Client: The target is a bacterial acylphosphatase, with this sequence: MADREAHVIVSGRVQGVWFRASTKEAADRVGARGWVRNLPDGRVEALIQGSEEQVRAVIDFMKVGPPGARVEDIQVVWKEPDQVYDSFSITYA

The starting nanobody, numbered sequentially along the chain like the target, is: EVQLVESGGGLVQAGESLRLSCAASGSIASAFLVGWYRQPPGKQREGVAAILLSDITDYAESVKGRFAISKANAKNTVYLQMNSLRPEDTAVYYCKVSLGGRDYWGQGTQVTVSS

The predicted pose of the binder on its target:
Amino acid sequence: MADREAHVIVSGRVQGVWFRASTKEAADRVGARGWVRNLPDGRVEALIQGSEEQVRAVIDFMKVGPPGARVEDIQVVWKEPDQVYDSFSITYA
Amino acid sequence: EVQLVESGGGLVQAGESLRLSCAASGSIASAFLVGWYRQPPGKQREGVAAILLSDITDYAESVKGRFAISKANAKNTVYLQMNSLRPEDTAVYYCKVSLGGRDYWGQGTQVTVSS
């Protein structure tokens, strides 16, 4: 069973509400891998790898976000993995 | 109800350090979020650092690498170590605990950083 990968961007009140930490928590809980970061334009971006079920669980979380967030839009692009991540991490760059 | 009392604020020079403490009146071990927020003069309150129930930490970009959040569950206390302080860090700092579906806030402690 091949891993799945999704590239996700969320817009709205998504920075300054601990969105990255909460996304990592959701990803770790289901065993998904990848990363999450804040974009300079105020959006949050993630790359999520795992089984389709694992990736969808993290996407479902990101549709709502943590308390204090207001997700106004979510963009999801499914694609073939071109590298494998061993964990899910917050990046600051 | 949980009461939170911040301490450790004060006036310091740029480059110096402060450690803030937030004493809770009850257990914070099951809090799904403990964190520090700040309100700079004339601005909205903004998040500084947080610890989730899973022990995952996160920081505002402006303080990453300079500030460190920690907690001591046995003491019902949350800490914020603030290093390499800048005038832009001047604000009232608030502790927050999210527990049992409710948010609890402290009264705030003033941090003033002079150049």

Consultant: The structures, and every verdict on whether an edit strengthens, weakens or maintains binding, are computed rather than measured.

Client: The first step makes three edits to the binder: S30G, D58E and G100R. What happens?

Consultant: The variant is predicted to bind far worse. Binder residues S30 and G100 have no steady contact with the target, but D58, in CDR2, rests against target W18, R20, A21 and I90, forms a salt bridge with R20 and hydrogen-bonds to Y92. The variant has no reliable placement, and no single edit can be blamed. The starting design remains the template, the best design so far, on which each step builds.

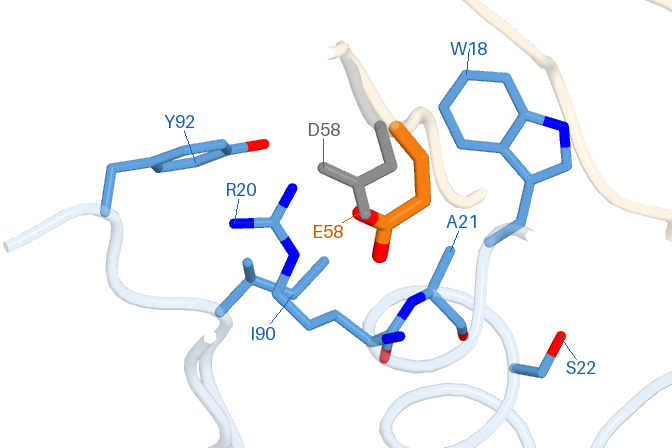
D58E overlaid on the template's pose near target W18, R20, A21 and Y92, with the old side chain gray, the new one orange and target residues blue. Each close-up shows one of several predicted models, with close polar atoms joined by dashes; the discussion ignores those that don't recur across predictions.

Client: What about D58E alone?

Consultant: It too is predicted to bind far worse. Glutamate keeps the charge that pairs with target R20 but adds a methylene group, and no dependable pose emerges. In this sequence, keeping the charge is evidently not enough.

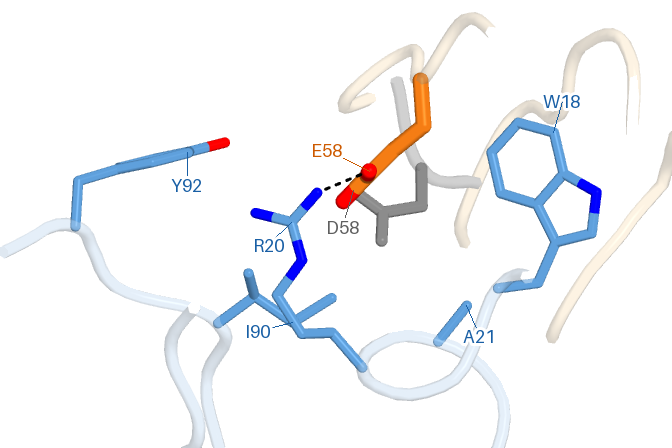
D58E with target W18, R20, A21, I90 and Y92.

Client: How does I56L, also in CDR2, fare?

Consultant: Much worse binding is predicted. The binder's I56 lies against A21, K24 and E25 on a target helix, whereas the leucine variant cannot be placed with confidence. The two side chains are equal in size but branch at different carbons, which suggests that shape matters here.

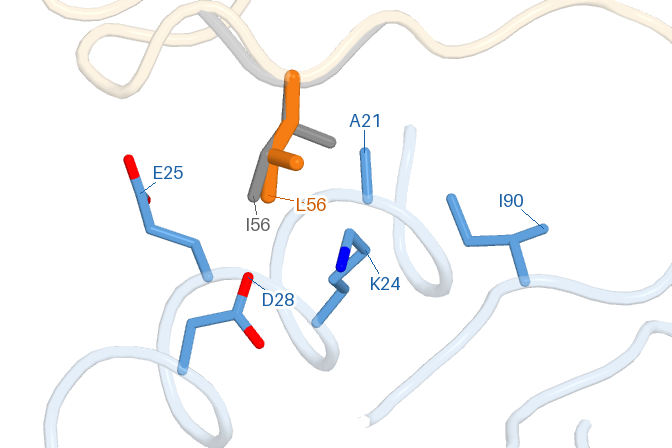
I56L on the template's pose, beside target A21, K24 and E25.

Client: The next step combines L53R, D58E and D103E. What is the result?

Consultant: This design is predicted to bind far better, and it becomes the template with all three edits. E58 keeps the salt bridge to target R20 and the packing on W18, R20 and A21. It gives up I90 and Y92 but gains hydrogen bonds to the backbone of R20 and A21, plausibly through its longer reach. Elsewhere, binder Y37 now packs against target W18, and the backbone of binder Y59 bonds to target Y92.

The binder's L53 only grazes target E25, and neither R53 nor position 103, before or after, has a steady contact. Since D58E alone is unfavorable, its effect seems to depend on its companions, in a way the contacts do not explain.

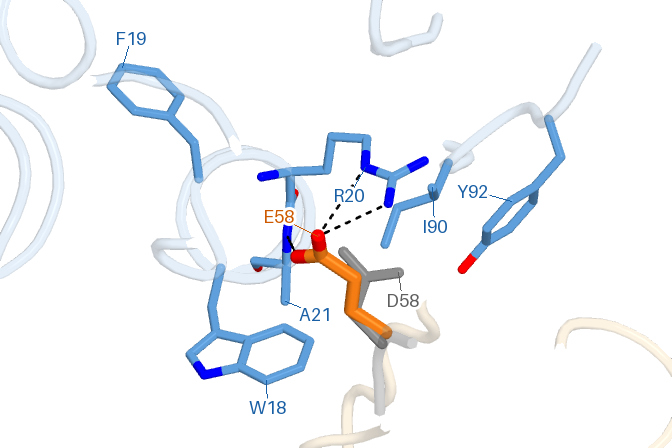
D58E among target W18, F19, R20, A21, I90 and Y92.

Client: On that template, what does I56Y do?

Consultant: The tyrosine variant is predicted to bind far worse. Isoleucine's fit against target A21, K24 and E25 gives way to an uncertain pose. A large aromatic ring and, earlier, leucine both fare badly, so this patch of helix may favor isoleucine's compact, beta-branched shape.

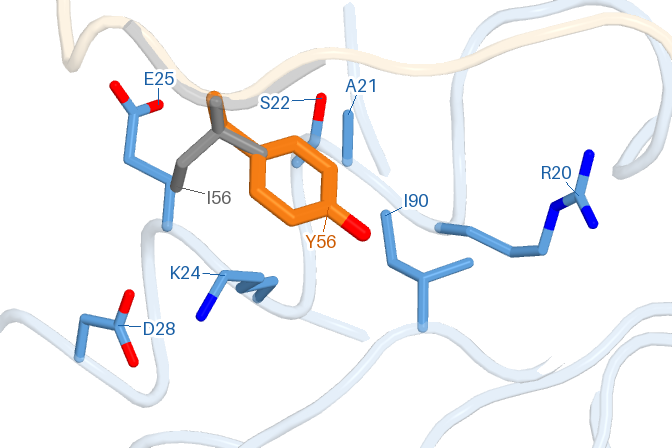
I56Y superimposed on the template's pose, near target A21, K24, E25 and D28.

Client: And F32L, in CDR1?

Consultant: Predicted binding is far worse. The binder's F32 leans on target P67, a common pairing of an aromatic ring with proline. Leucine remains hydrophobic, but it yields no trustworthy complex from which to read the cause.

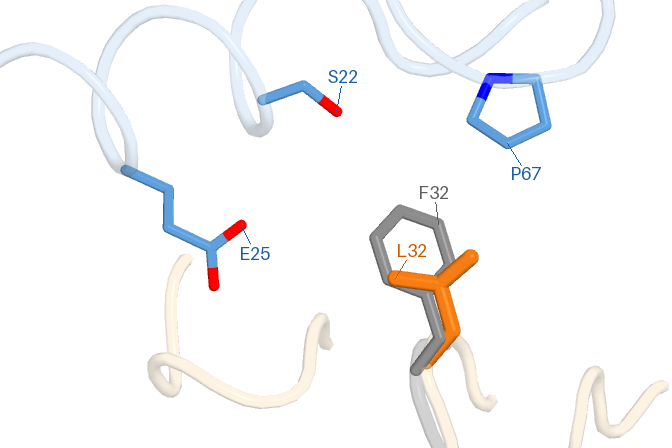
F32L on the template's pose, with target S22, E25 and P67.

Client: Suppose the edit is Y59W, in CDR2.

Consultant: That design is expected to bind far worse. Binder Y59 hydrogen-bonds through its backbone to target R20 and Y92, and W59 does the same. However, the neighboring E58 loses its bond to the R20 backbone. The bulkier ring might disturb this stretch of the binder, though that is only an inference.

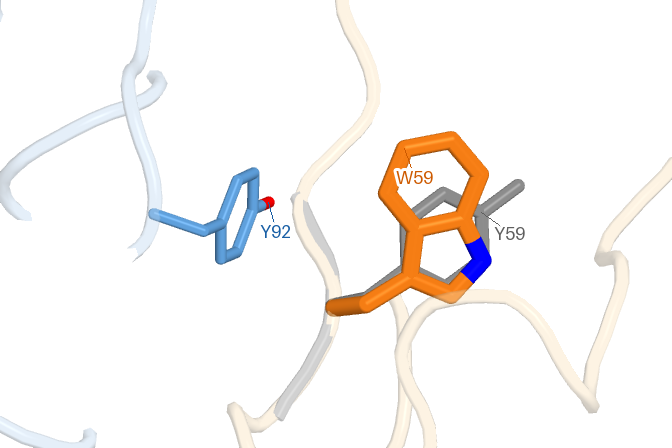
Y59W beside target Y92.

Client: What comes of F32S?

Consultant: It is predicted to bind much worse than the template. A small, polar serine replaces the ring that meets target P67, and the binder finds no settled position. Whether that particular contact is responsible cannot be read from such a model.

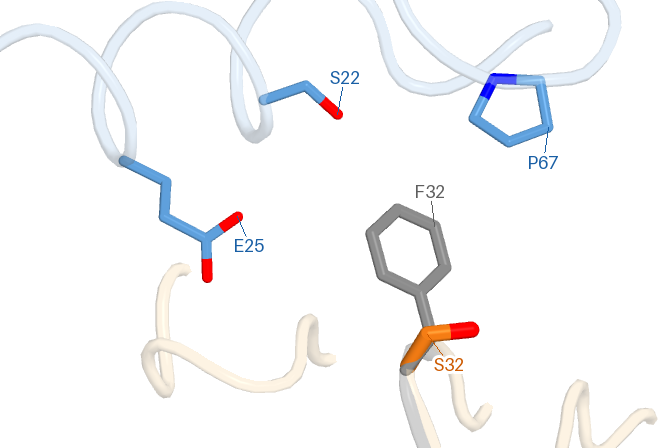
F32S overlaid on the template's pose, near target S22, E25 and P67.

Client: How about F32Y, A50R and T57V together?

Consultant: The combination is predicted to bind far worse. In the template, binder F32 meets target P67, A50 sits against target W18, and T57 just brushes target I90. The variant has no reliable pose. A long, charged arginine could crowd W18 where alanine fits, but this step does not separate the edits.

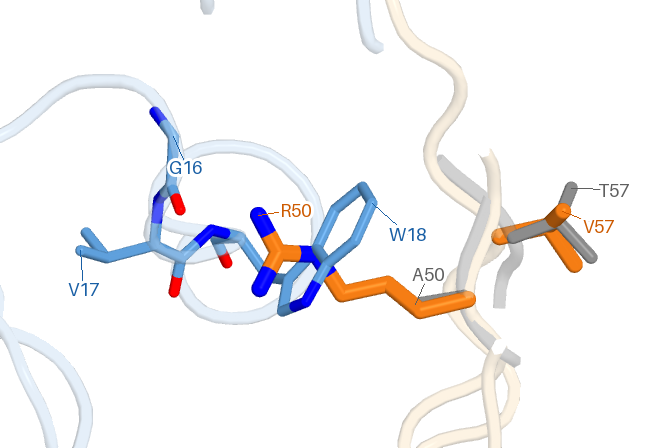
A50R and T57V on the template's pose, with target G16, V17 and W18.

Client: What does F32K give?

Consultant: It is predicted to bind better, and K32 is carried into the template. The contact with target P67 disappears, and lysine gains no steady partner in its place. That packing therefore appears dispensable, but the contacts do not explain why lysine helps where leucine and serine hurt.

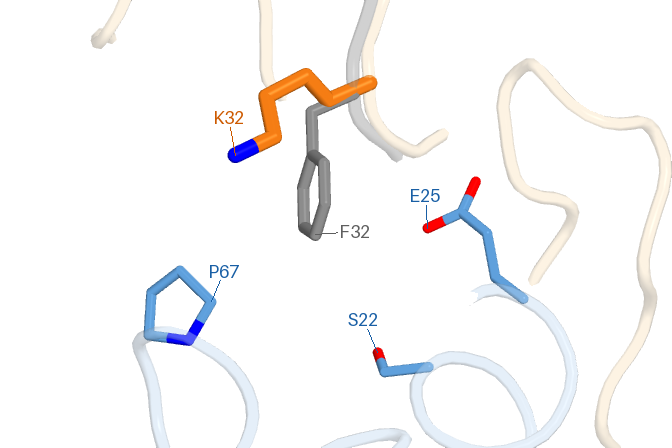
F32K with target S22, E25 and P67.

Client: With K32 in place, how does Y59W fare?

Consultant: Again it is predicted to bind far worse. The backbone bonds to target R20 and Y92 persist, and this time no contact is lost elsewhere. The E58 bond lost earlier thus cannot account for both results, and the cost of tryptophan remains unexplained.

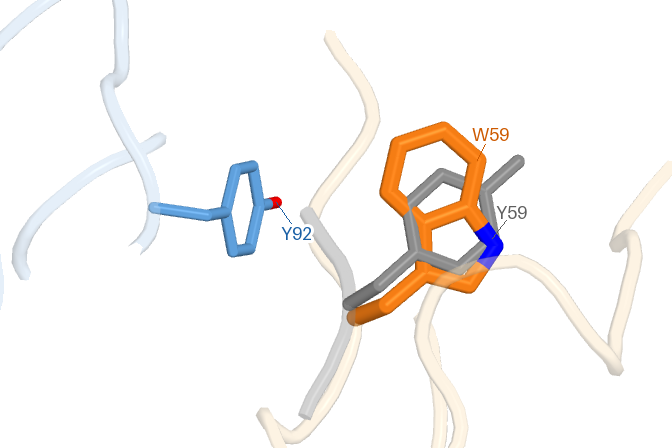
Y59W next to target Y92.

Client: And T57L, in CDR2?

Consultant: The prediction is for far worse binding. Binder T57 only skims target I90, yet the leucine variant cannot be placed reliably. Threonine favors extended backbone conformations, so it may help hold its neighbors I56 and E58 in position.

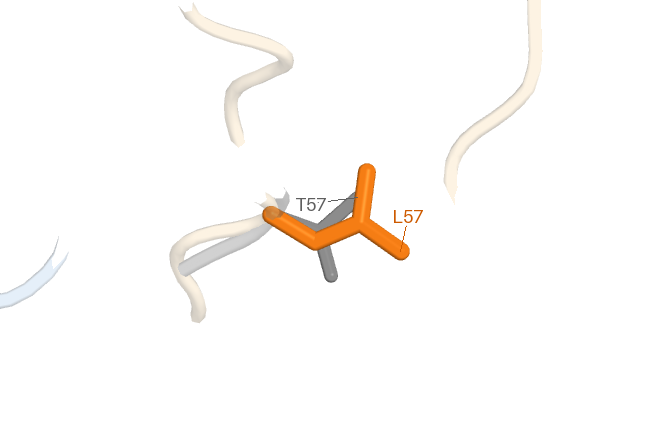
T57L on the template's pose, with no target residue near enough to draw.

Client: This step brings L52V, I56V and Y59F. What follows?

Consultant: Together they are predicted to bind far worse. Binder V56 still touches target A21, K24 and E25, and F59 retains the backbone bonds. But where L52 reaches both A21 and E25, the shorter V52 reaches only A21. Binder S54 also loses its hydrogen bond and packing with E25, while R53 comes to rest against that residue. A looser hold on E25 is a plausible cause, though it cannot be assigned to one edit.

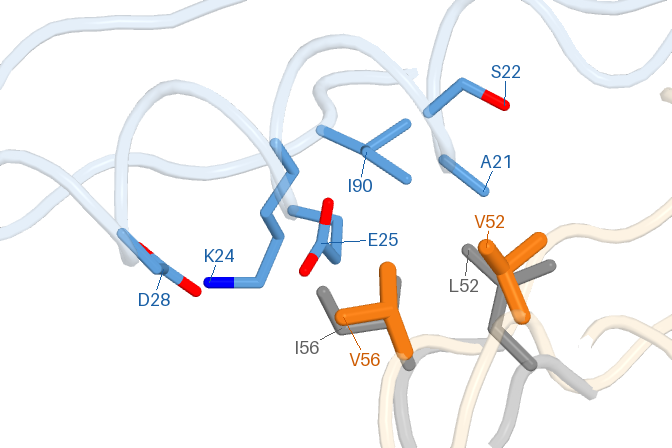
I56V and L52V facing target A21, S22, K24 and E25.

Client: What about A50I, S54A and I56V?

Consultant: This set is also predicted to bind far worse, with no dependable pose. A50I adds bulk against target W18, S54A removes the hydroxyl that bonds to target E25, and I56V trims a side chain lying on the helix. Any of these could contribute.

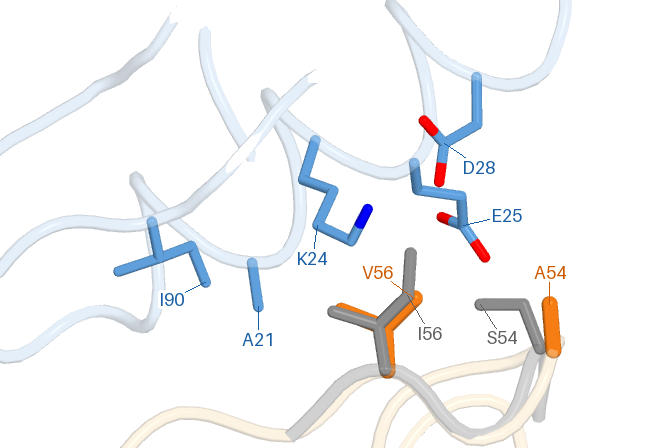
I56V and S54A overlaid on the template's pose, near target A21, K24 and E25.

Client: R53L restores the binder's original leucine. What is its effect?

Consultant: The reversal is predicted to bind far worse. Neither residue has a steady target contact here, so the interface offers no direct explanation. The step does isolate position 53, however, and shows that arginine matters to the prediction in this template.

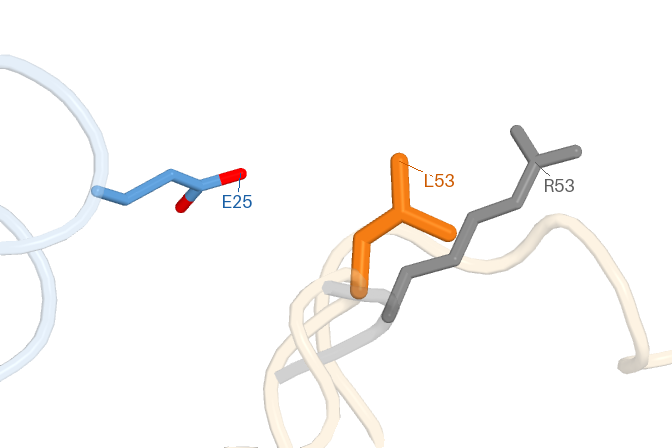
R53L near target E25.

Client: How does L52W do?

Consultant: It is expected to bind much worse. Binder L52 fits against target A21 and E25, while the tryptophan variant has no convincing placement. The large indole ring may be too much for the space beside the helix.

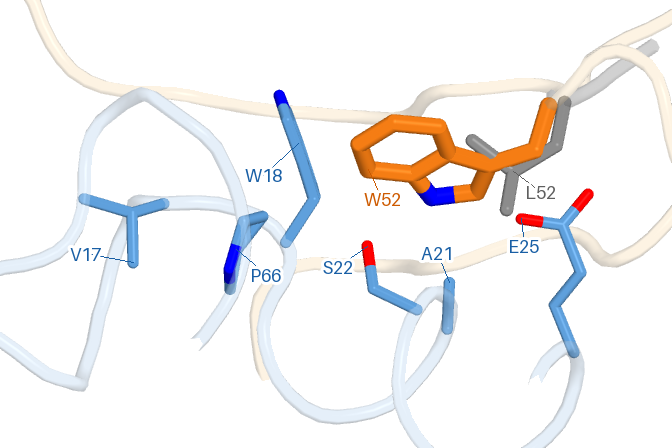
L52W on the template's pose, among target W18, A21, S22 and E25.

Client: And L33P, in CDR1?

Consultant: Far worse binding is predicted. Binder L33 lies against target W18, and with proline the pose becomes uncertain. Proline has less reach, restricts the backbone and lacks an amide hydrogen, so it could disrupt both the packing and the local fold.

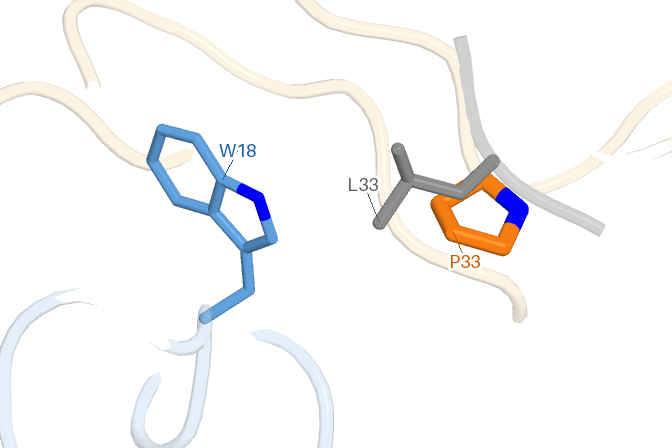
L33P superimposed on the template's pose, beside target W18.

Client: What happens with L52I?

Consultant: That variant is predicted to bind far worse. Leucine's contacts with target A21 and E25 give way to an unreliable pose, although only the branching changes. Along with tryptophan, and valine in a combined step, this suggests that the site prefers leucine's particular shape.

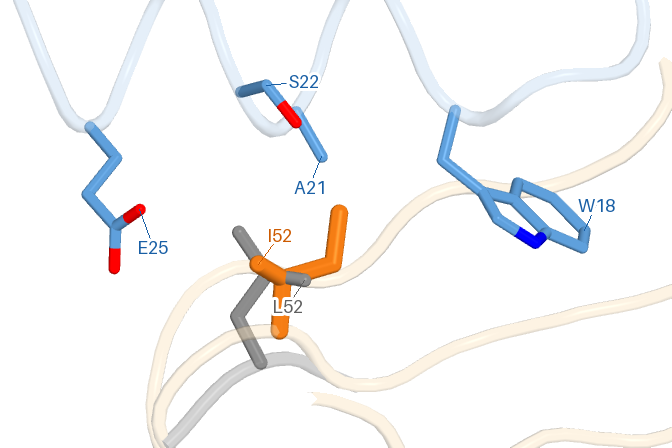
L52I on the template's pose, with target W18, A21, S22 and E25.

Client: Which design comes out best overall?

Consultant: The one carrying F32K, L53R, D58E and D103E. It is predicted to bind far better than the starting design, and its interface is modelled with confidence. Its sequence is: EVQLVESGGGLVQAGESLRLSCAASGSIASAKLVGWYRQPPGKQREGVAAILRSDITEYAESVKGRFAISKANAKNTVYLQMNSLRPEDTAVYYCKVSLGGREYWGQGTQVTVSS

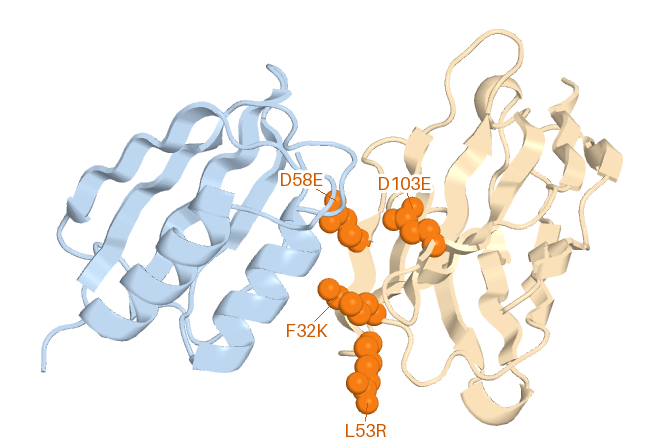
The whole final complex, with the target pale blue, the binder pale orange and the side chains that differ from the start as orange spheres.

Client: So what does this target want from a binder?

Consultant: The predictions favor a close fit around target W18 and the adjoining helix, supplied mostly by CDR2 and nearby framework. Against W18, they favor the binder's hydrophobic L33, a small A50, and Y37, which both packs and hydrogen-bonds. Along the helix, aliphatic L52 and I56 cover target A21 and E25, with I56 also reaching K24, and the S54 hydroxyl bonds to E25.

Target R20 is met by the acidic binder residues E58 and E61, with glutamate at 58 favored only in designs that also carry R53 and E103. The binder's Y59 backbone bonds to target R20 and Y92, while E61 and K64 rest against Y92. Lysine at 32 and arginine at 53 are preferred despite having no steady contacts.

The predictions argue against larger or differently branched residues at binder positions 52 and 56, proline at 33, leucine at 53 or 57, tryptophan at 59, and leucine or serine at 32. Bulk at 50 and loss of the hydroxyl at 54 also look unfavorable, though that evidence comes only from combined edits.